# Nanobody substitutions against an SCP domain-containing protein

Target, a eutherian SCP domain-containing protein: MTMKYFLYLAAATGFLPVWIIQAKPTPVPYVPYNTLLTELATVQEEIVTVHNTLRRGVVPSASNMLKMDWSEEAAQNARMLSKQCELRESNSIKRRITNTFCGENMHLTTYPISWSSVIKIWYNESKYFKYGEQISTDDGLTIEHYTQIVWATSYLIGCGISSCPKRLATQFLYICHYCHD

Starting nanobody (both chains numbered sequentially): EVQVVESGGGLVQPGGSLRLSCAASGFRTWSVGGVVAWYRQAPGNQHERVAIILSDGSTVYRDSVKGRFTISRDNAKNTGYLQMNSLKSEDTAVYYCATVGPPSSSSGRPRRYWGQGTQVTVSS

A model of the two together, with the target as the first chain:
């Protein structure tokens, strides 16, 4: 049943669940987990290329935007942290690499999807409003994944993924670290 | 140190207009991938995002303000704006500006900064 059909049925009964009225998510194809391992040079190239493509879209033009390159040191930290299987911001000391510190983006799924899909989810999440969004004066903005991707002086990136067995389903934790000039 | 100061709030009749300003100091937020977002909180309610202008210049508005509110920015002044037209009583709230400043060695990530808010009251 298409999204258009669902909305029609809900509207006809006077019942429209909020998540059905909002933009229908496009189905994301599943991929084999072993094709996502960040030890693979093709995966590293995909991650770097998608980030640099998105960063070229920033206004004003990307004249002050550093091109990101892969950091194996940052990737080792991200891989290690992903194996802890916790969707909680890591301590910044555990993300540190030689001569710099790094930020973190994380995503948890119940099915494996491409790195390109995860990075685009991070990039696009600030473009939607959410009901019940709770905001303090300190943290809680849903723009932090976006701003990490487009931050002009981030020049090194390293990512990791893990398979996280849980009682009801296996989860997949994606982590990228972004290190600053 | 990055600081954010909102201004431009006040008392206005229904149908009136206000222009809010968001002055950021201590860092030039627009030159490094920053954003400006406006949030509001009415008494007894949670904060809600009203409008955002992203680093690529795109804008997103809450449905209840679309067509009435316009978000903009001025990079030279490091200032964001919210033009609010056709104001309604349900727009009464404290309005907060949020922006993003540089990462620190303690957080490692670009950090969100808020101002103290500016009161907007729409009543006849």
């Amino acid at each position: 049943m298409t999204m258009k059909y669902f909305l029609y049925l809900a509207a006809a009964t006077g019942f429209l669940p909020v998540w059905i009225i909002q933009a229908k998510p496009t189905p994301v194809p599943y991929v084999p987990y072993n094709t996502l391992l960040t030890e693979l040079a093709t995966v590293q190239e995909e991650i770097v290329t998608v980030h640099n493509t998105l960063r070229r879209g920033v206004v004003p033009s990307a004249s002050n935007m550093l091109k990101m390159d892969w950091s194996e040191e940052a990737a080792q930290n991200a891989r290690m942290l992903s194996k802890q299987c916790e969707l909680r911001e890591s301590n910044s000391i555990k993300r540190r690499i030689t001569n710099t510190f790094c930020g973190e983006n994380m995503h948890l799924t119940t099915y494996p999807i491409s790195w390109s899909s995860v990075i685009k989810i991070w990039y696009n999440e600030s473009k939607y409003f959410k009901y019940g969004e709770q905001i303090s004066t300190d943290d809680g903005l849903t723009i932090e994944h976006y701003t990490q991707i487009v931050w002009a002086t981030s020049y090194l990136i390293g990512c990791g993924i893990s398979s996280c067995p849980k009682r009801l389903a296996t989860q997949f934790l994606y982590i990228c670290h972004y290190c600053h000039d | 140190e990055v600081q954010v100061v909102e201004s431009g709030g006040g008392l206005v009749q229904p149908g009136g207009s206000l222009r809010l300003s968001c002055a950021a100091s201590g860092f030039r937020t627009w030159s490094v991938g920053g954003v400006v977002a406006w949030y509001r909180q009415a008494p007894g309610n949670q904060h809600e995002r009203v409008a955002i202008i992203l680093s690529d210049g795109s804008t997103v508005y809450r449905d209840s303000v679309k067509g009435r509110f316009t978000i903009s920015r001025d990079n030279a002044k490091n200032t964001g704006y919210l033009q609010m037209n056709s104001l309604k009583s349900e727009d009464t709230a404290v309005y907060y500006c949020a922006t993003v400043g540089p990462p620190s060695s303690s957080s490692g990530r670009p950090r969100r900064y808020w101002g103290q808010g500016t009161q907007v009251t729409v009543s006849s």

All structures and outcomes were computed rather than measured, and real binding may differ.

## The CDR3 loop

The first design made the binder substitutions S107P and G108S, with the predicted consequence of weakened binding. The backbone of S107 had hydrogen-bonded to target R95, and that of G108 to target G103 and H180. These bonds vanished as the pose shifted, leaving P107 grazing target S92. Proline restricts a backbone and serine lacks glycine's freedom, so either may have distorted the loop. The starting nanobody remained the incumbent.

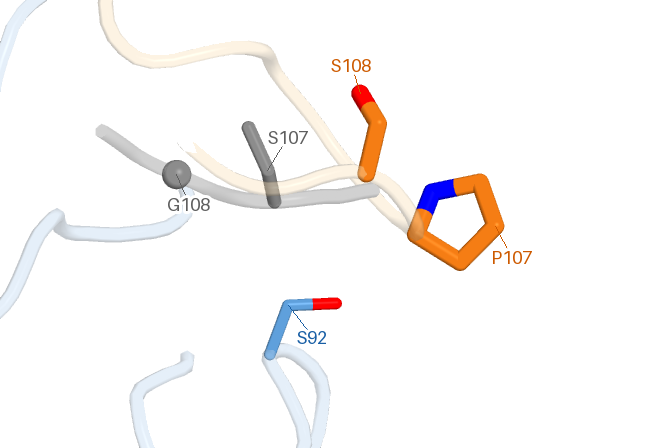
G108S and S107P near target S92, with the old binder laid onto the new pose (old side chains gray, new ones orange, target residues blue). Throughout, dashed lines are the polar contacts of just the one model drawn; the text counts only contacts that most of the models share.

The P103N and S105E pair seemed to hurt modelled binding. Binder P103 had rested against target F101, W151 and H180, and binder S105 against target F101. The pose moved and neither replacement held a steady contact, suggesting that an amide and an acid together suited this aromatic patch poorly.

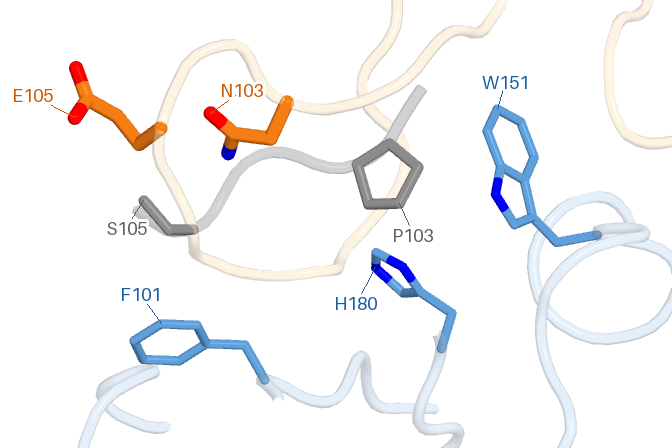
P103N and S105E with target F101, W151 and H180.

Predicted affinity for L54N, V100S and S106Y was severely compromised. Binder L54 had contacted target K127 and Y146, V100 had contacted target T147 and W151, and the S106 backbone had bonded to target S92. The variant could not be placed reliably, so a cost from making two hydrophobic contacts polar was only a conjecture.

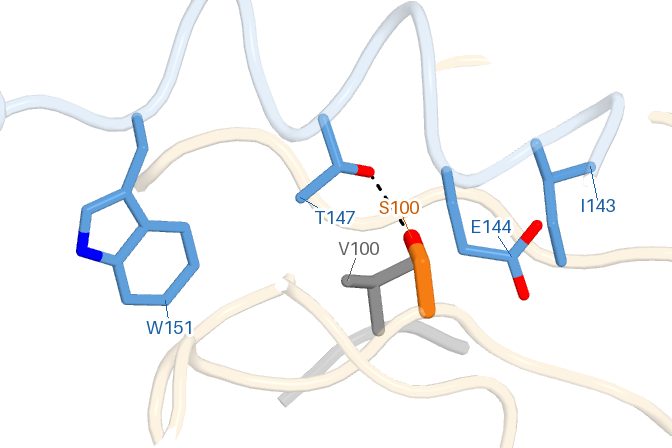
V100S with target I143, E144, T147 and W151.

The computed consequence of S105W and E107 in place of serine (S107E) was strengthened binding. Whereas S105 had met only target F101, W105 lay against target R96, N99, T100 and F101 and made a backbone hydrogen bond to R96. E107 kept the backbone bond to target R95, and binder R111 replaced R109 in a salt bridge with target E89. The broad indole plausibly buried more surface, although neither substitution was tested alone. This design became the incumbent.

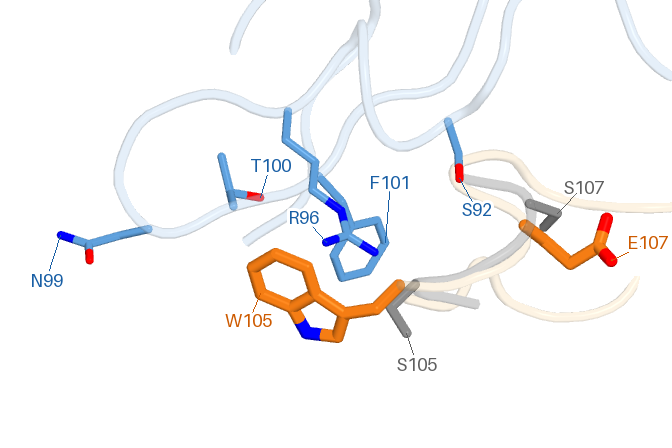
S105W and S107E with target S92, R96, N99, T100 and F101.

Combining P103D with the reversions W105S and E107S appeared to hurt predicted binding greatly. D103 lost proline's contacts with target F101, W151 and H180, and S105 retained none of tryptophan's, while S107 still bonded to target R95. Lost packing around target F101 was a likely cause.

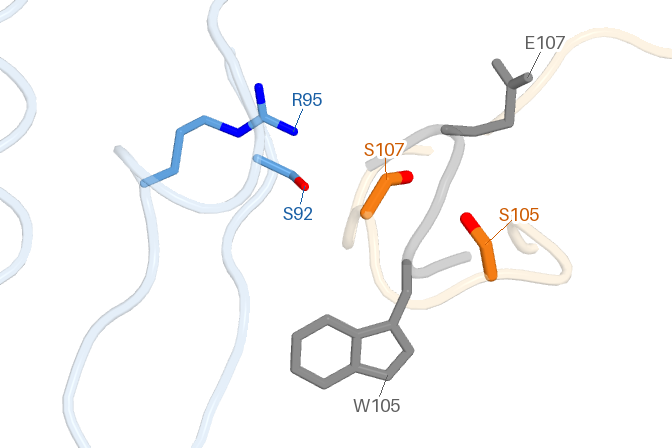
W105S and E107S near target S92 and R95, with the old binder laid onto the new pose.

Expected affinity for I52F, P103W and S104L fell sharply. In the incumbent, I52 lay against target I143, P103 sat on the aromatic patch, and S104 brushed target F101. Three enlarged side chains may have crowded the interface, but no dependable pose was available to show it.

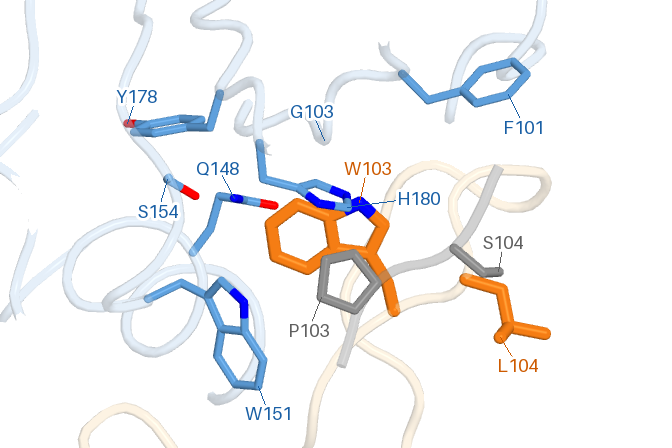
P103W and S104L with target F101, G103, Q148, W151, S154, Y178 and H180.

## CDR1, CDR2 and the flanks of CDR3

L54F, P102M and R112I together strengthened predicted binding. F54 kept leucine's contacts with target K127 and Y146 and added S126. M102 packed against target W151 and H180, where proline had only grazed W151. I112 exchanged target I143 for G140 while retaining the packing and backbone bond with target E144. Elsewhere, binder Y39 gained a hydrogen bond to target D139, and binder P103 left target F101 and W151. Better nonpolar coverage may explain the gain, though no single substitution could be credited. All three were carried forward in the new incumbent.

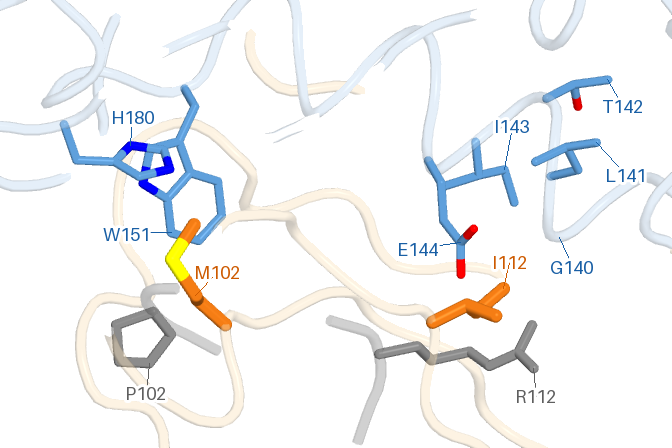
R112I and P102M with target G140 to E144, W151 and H180.

The S31G and G33Y substitutions seemed to hurt computed binding badly. Binder S31 and G33 had only skimmed target S61 and T147, respectively, and the variant had no reliable pose. Such light contacts did not explain the loss, although position 33 may have needed glycine's small size or flexibility.

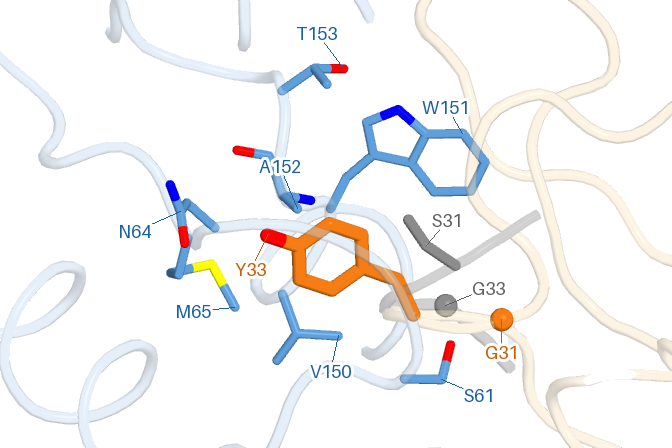
G33Y and S31G near target S61, N64, M65 and V150 to T153, with the variant laid onto the earlier design's pose.

Modelled affinity for S55R and R109S was heavily compromised. R55 preserved serine's packing and backbone bond with target Y146 and also reached target V58. S109 bonded to the backbone of target E104 but gave up arginine's salt bridges with target E89 and E144, while binder R111 came close to the like-charged target R95. Poorer charge pairing was a plausible explanation.

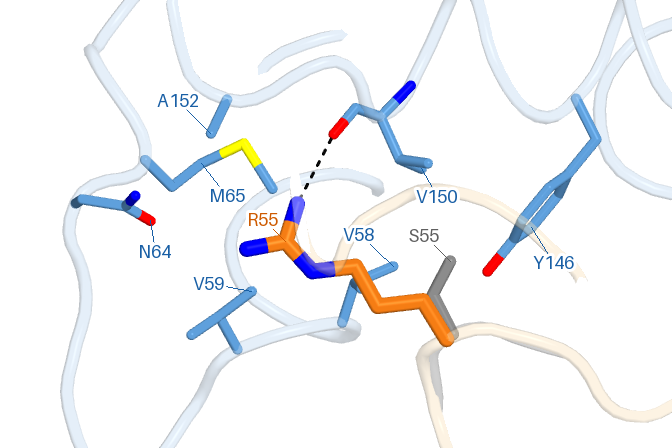
S55R with target V58, V59, N64, M65, Y146, V150 and A152.

The predicted consequence of S31T and R111D was much weaker binding. Binder S31 had made little contact, whereas R111 had formed a salt bridge with target E89. An aspartate there might repel that glutamate, but the variant's placement was too uncertain to confirm this.

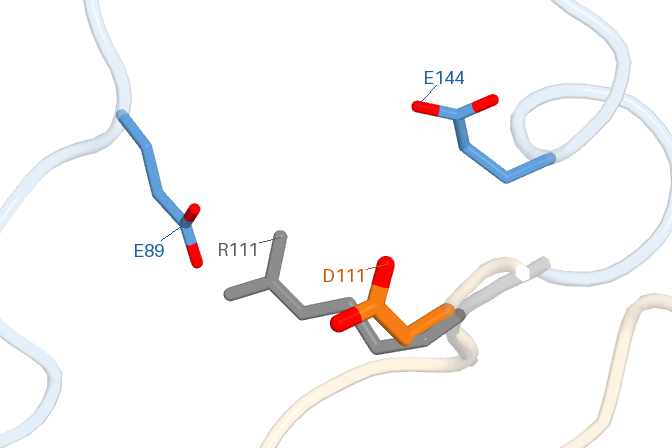
R111D with target E89 and E144.

Pairing S31N with F54V appeared to do considerable harm to modelled binding. N31 gained a contact with target W151, but V54 held only target Y146, losing S126 and K127. Binder Y39 also parted from target D139. Valine was probably too short to span the surface that phenylalanine had covered.

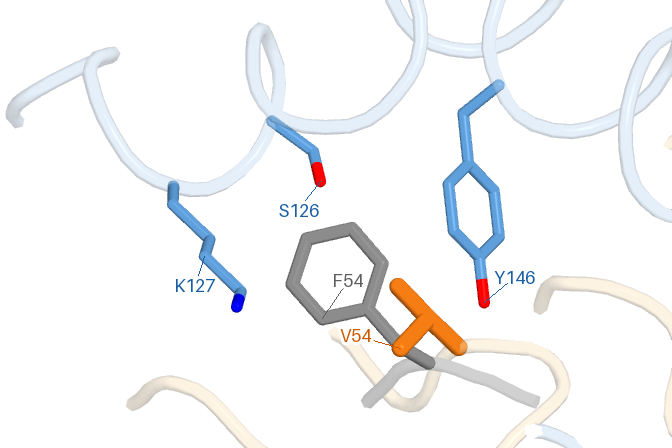
F54V with target S126, K127 and Y146.

## CDR3 along the aromatic and acidic surfaces

Computed affinity for M102V, W105Y and P110T was greatly reduced. The binder's original residues had covered target W151 and H180 (M102), N99 to F101 (W105), and T147, Q148 and W151 (P110). In a shifted pose, V102 met target E89, Y105 had no stable partner, and T110 made a backbone bond with target E104. These new contacts apparently could not replace the lost packing.

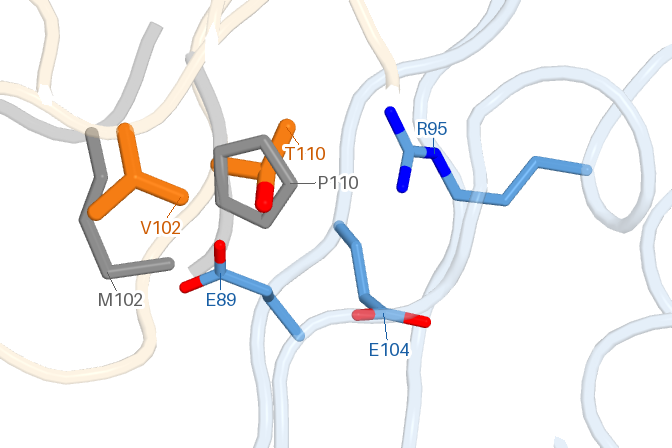
P110T and M102V near target E89, R95 and E104, with the old binder laid onto the new pose.

S31T, E107Q and R109L resulted in far weaker predicted binding. T31 made no lasting contact. Q107 removed a negative charge near target E89 and hydrogen-bonded to target S92, while binder S106 lost its own bond to that serine. L109 lay against target E89, R95, G103 and E104 but could form no salt bridges. As with R109S, the result suggested that the positive charge mattered.

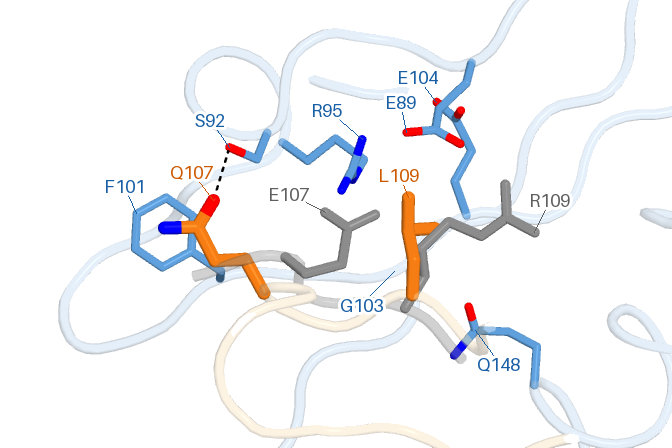
R109L and E107Q with target E89, S92, R95, F101, G103, E104 and Q148.

The S106I, E107S and I112Y combination seemed very damaging to expected binding. In the incumbent, these positions made backbone bonds to target S92, R95 and E144, respectively. Bulkier side chains at 106 and 112 may have prevented such close approach, but no trustworthy pose emerged.

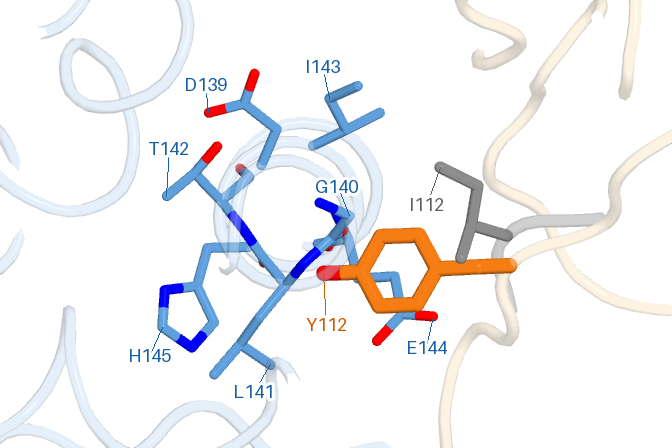
I112Y near target D139 to H145, with the variant laid onto the earlier design's pose.

## The surface around target Y146 and A152

Predicted affinity for V32R, F54K and V60T was strongly compromised. Binder V32 had contacted target A152, F54 had covered target S126, K127 and Y146, and V60 had contacted target F129. The variant found no convincing placement, possibly because three hydrophobic contact residues became charged or polar at once.

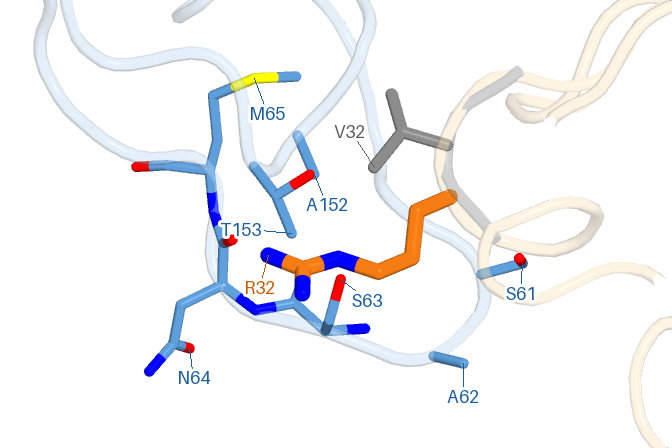
V32R near target S61 to M65, A152 and T153, with the variant laid onto the earlier design's pose.

The modelled consequence of S31L and V35A was a large loss of binding. L31 found no steady partner. V35 had packed against target I143 and Y146, whereas A35 scarcely reached I143. Hydrogen bonds from binder Y39 to target D139 and from binder S55 to target Y146 also disappeared. The smaller alanine may have left this hydrophobic site underfilled.

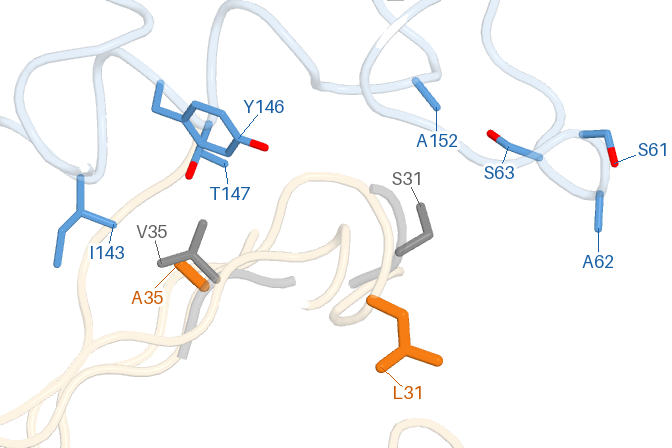
V35A and S31L with target S61 to S63, I143, Y146, T147 and A152.

F54Y, S55D and I112V appeared to hurt computed binding severely. Y54 kept the ring's packing and added hydrogen bonds to target S126 and K127. D55 hydrogen-bonded to target Y146 but lost serine's packing and backbone bond there, while V112 retained isoleucine's partners. Binder Y39 lost its bond to target D139, and binder R62 left target F129. The contacts did not readily explain so large a drop, though removing water from the new polar groups may have been costly.

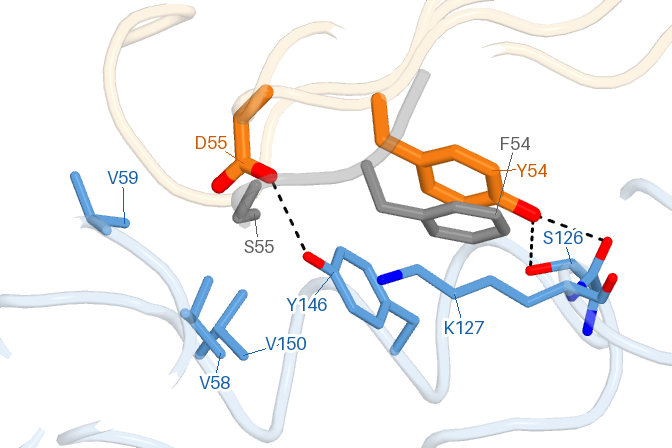
F54Y and S55D with target V58, V59, S126, K127, Y146 and V150.

Expected affinity for V32M, G33H and R111Y was much diminished. Neither M32 nor H33 engaged the target steadily, so valine's contact with target A152 was lost. Y111 merely brushed target E144, where arginine had paired with target E89. Binder Y39 and S55 again lost their hydrogen bonds. Looser CDR1 packing and the missing salt bridge could both have contributed.

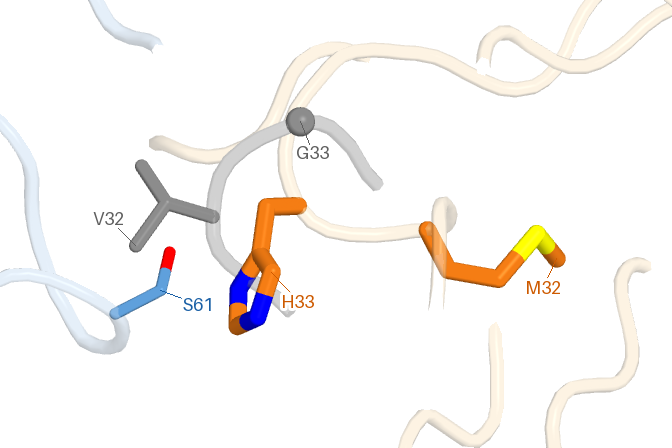
V32M and G33H near target S61, with the old binder laid onto the new pose.

## The whole interface

The best design carried L54F, P102M, S105W, S107E and R112I. It was predicted to bind far better than the starting nanobody, with a confidently modelled interface.

Its sequence was: EVQVVESGGGLVQPGGSLRLSCAASGFRTWSVGGVVAWYRQAPGNQHERVAIIFSDGSTVYRDSVKGRFTISRDNAKNTGYLQMNSLKSEDTAVYYCATVGMPSWSEGRPRIYWGQGTQVTVSS

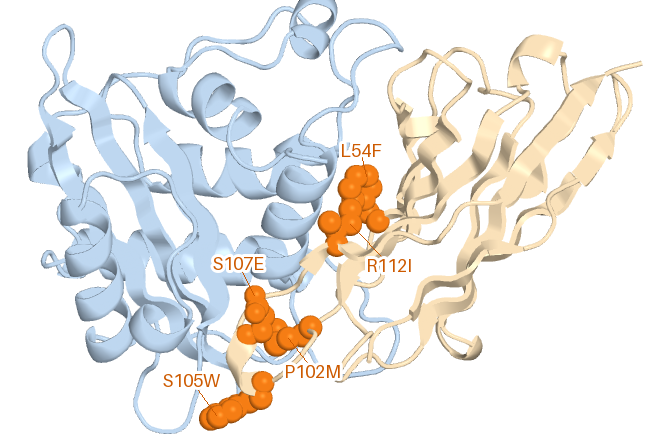
The whole final complex, with the target pale blue, the binder pale orange and the side chains that differ from the start as orange spheres.

The predictions favored broad nonpolar side chains on the target's aromatic surfaces: binder W105 on target N99 to F101, binder M102 on target W151 and H180, and binder F54 across target S126, K127 and Y146. Compact hydrophobic residues supported these, notably binder V32, V35, I52, V60, V100, P110 and I112. The predictions also favored arginine at binder positions 109 and 111, both facing target E89 and the former also E144. Binder S55, S106 and G108 combined small size with backbone hydrogen bonds, and E107 likewise bonded through its backbone, with no clear case for its charge. In the binder's framework, Y39 engaged target D139, while R49 and R62 lay against target F129.

Because substitutions always came in groups, these preferences remained inferences. The predictions favored avoiding smaller or more polar residues at the hydrophobic contacts, removal of either CDR3 arginine, added bulk at binder G33 or G108, and replacement of binder P103 or P110. Extra hydrogen bonds did not ensure a better design when existing packing or charge pairing was lost.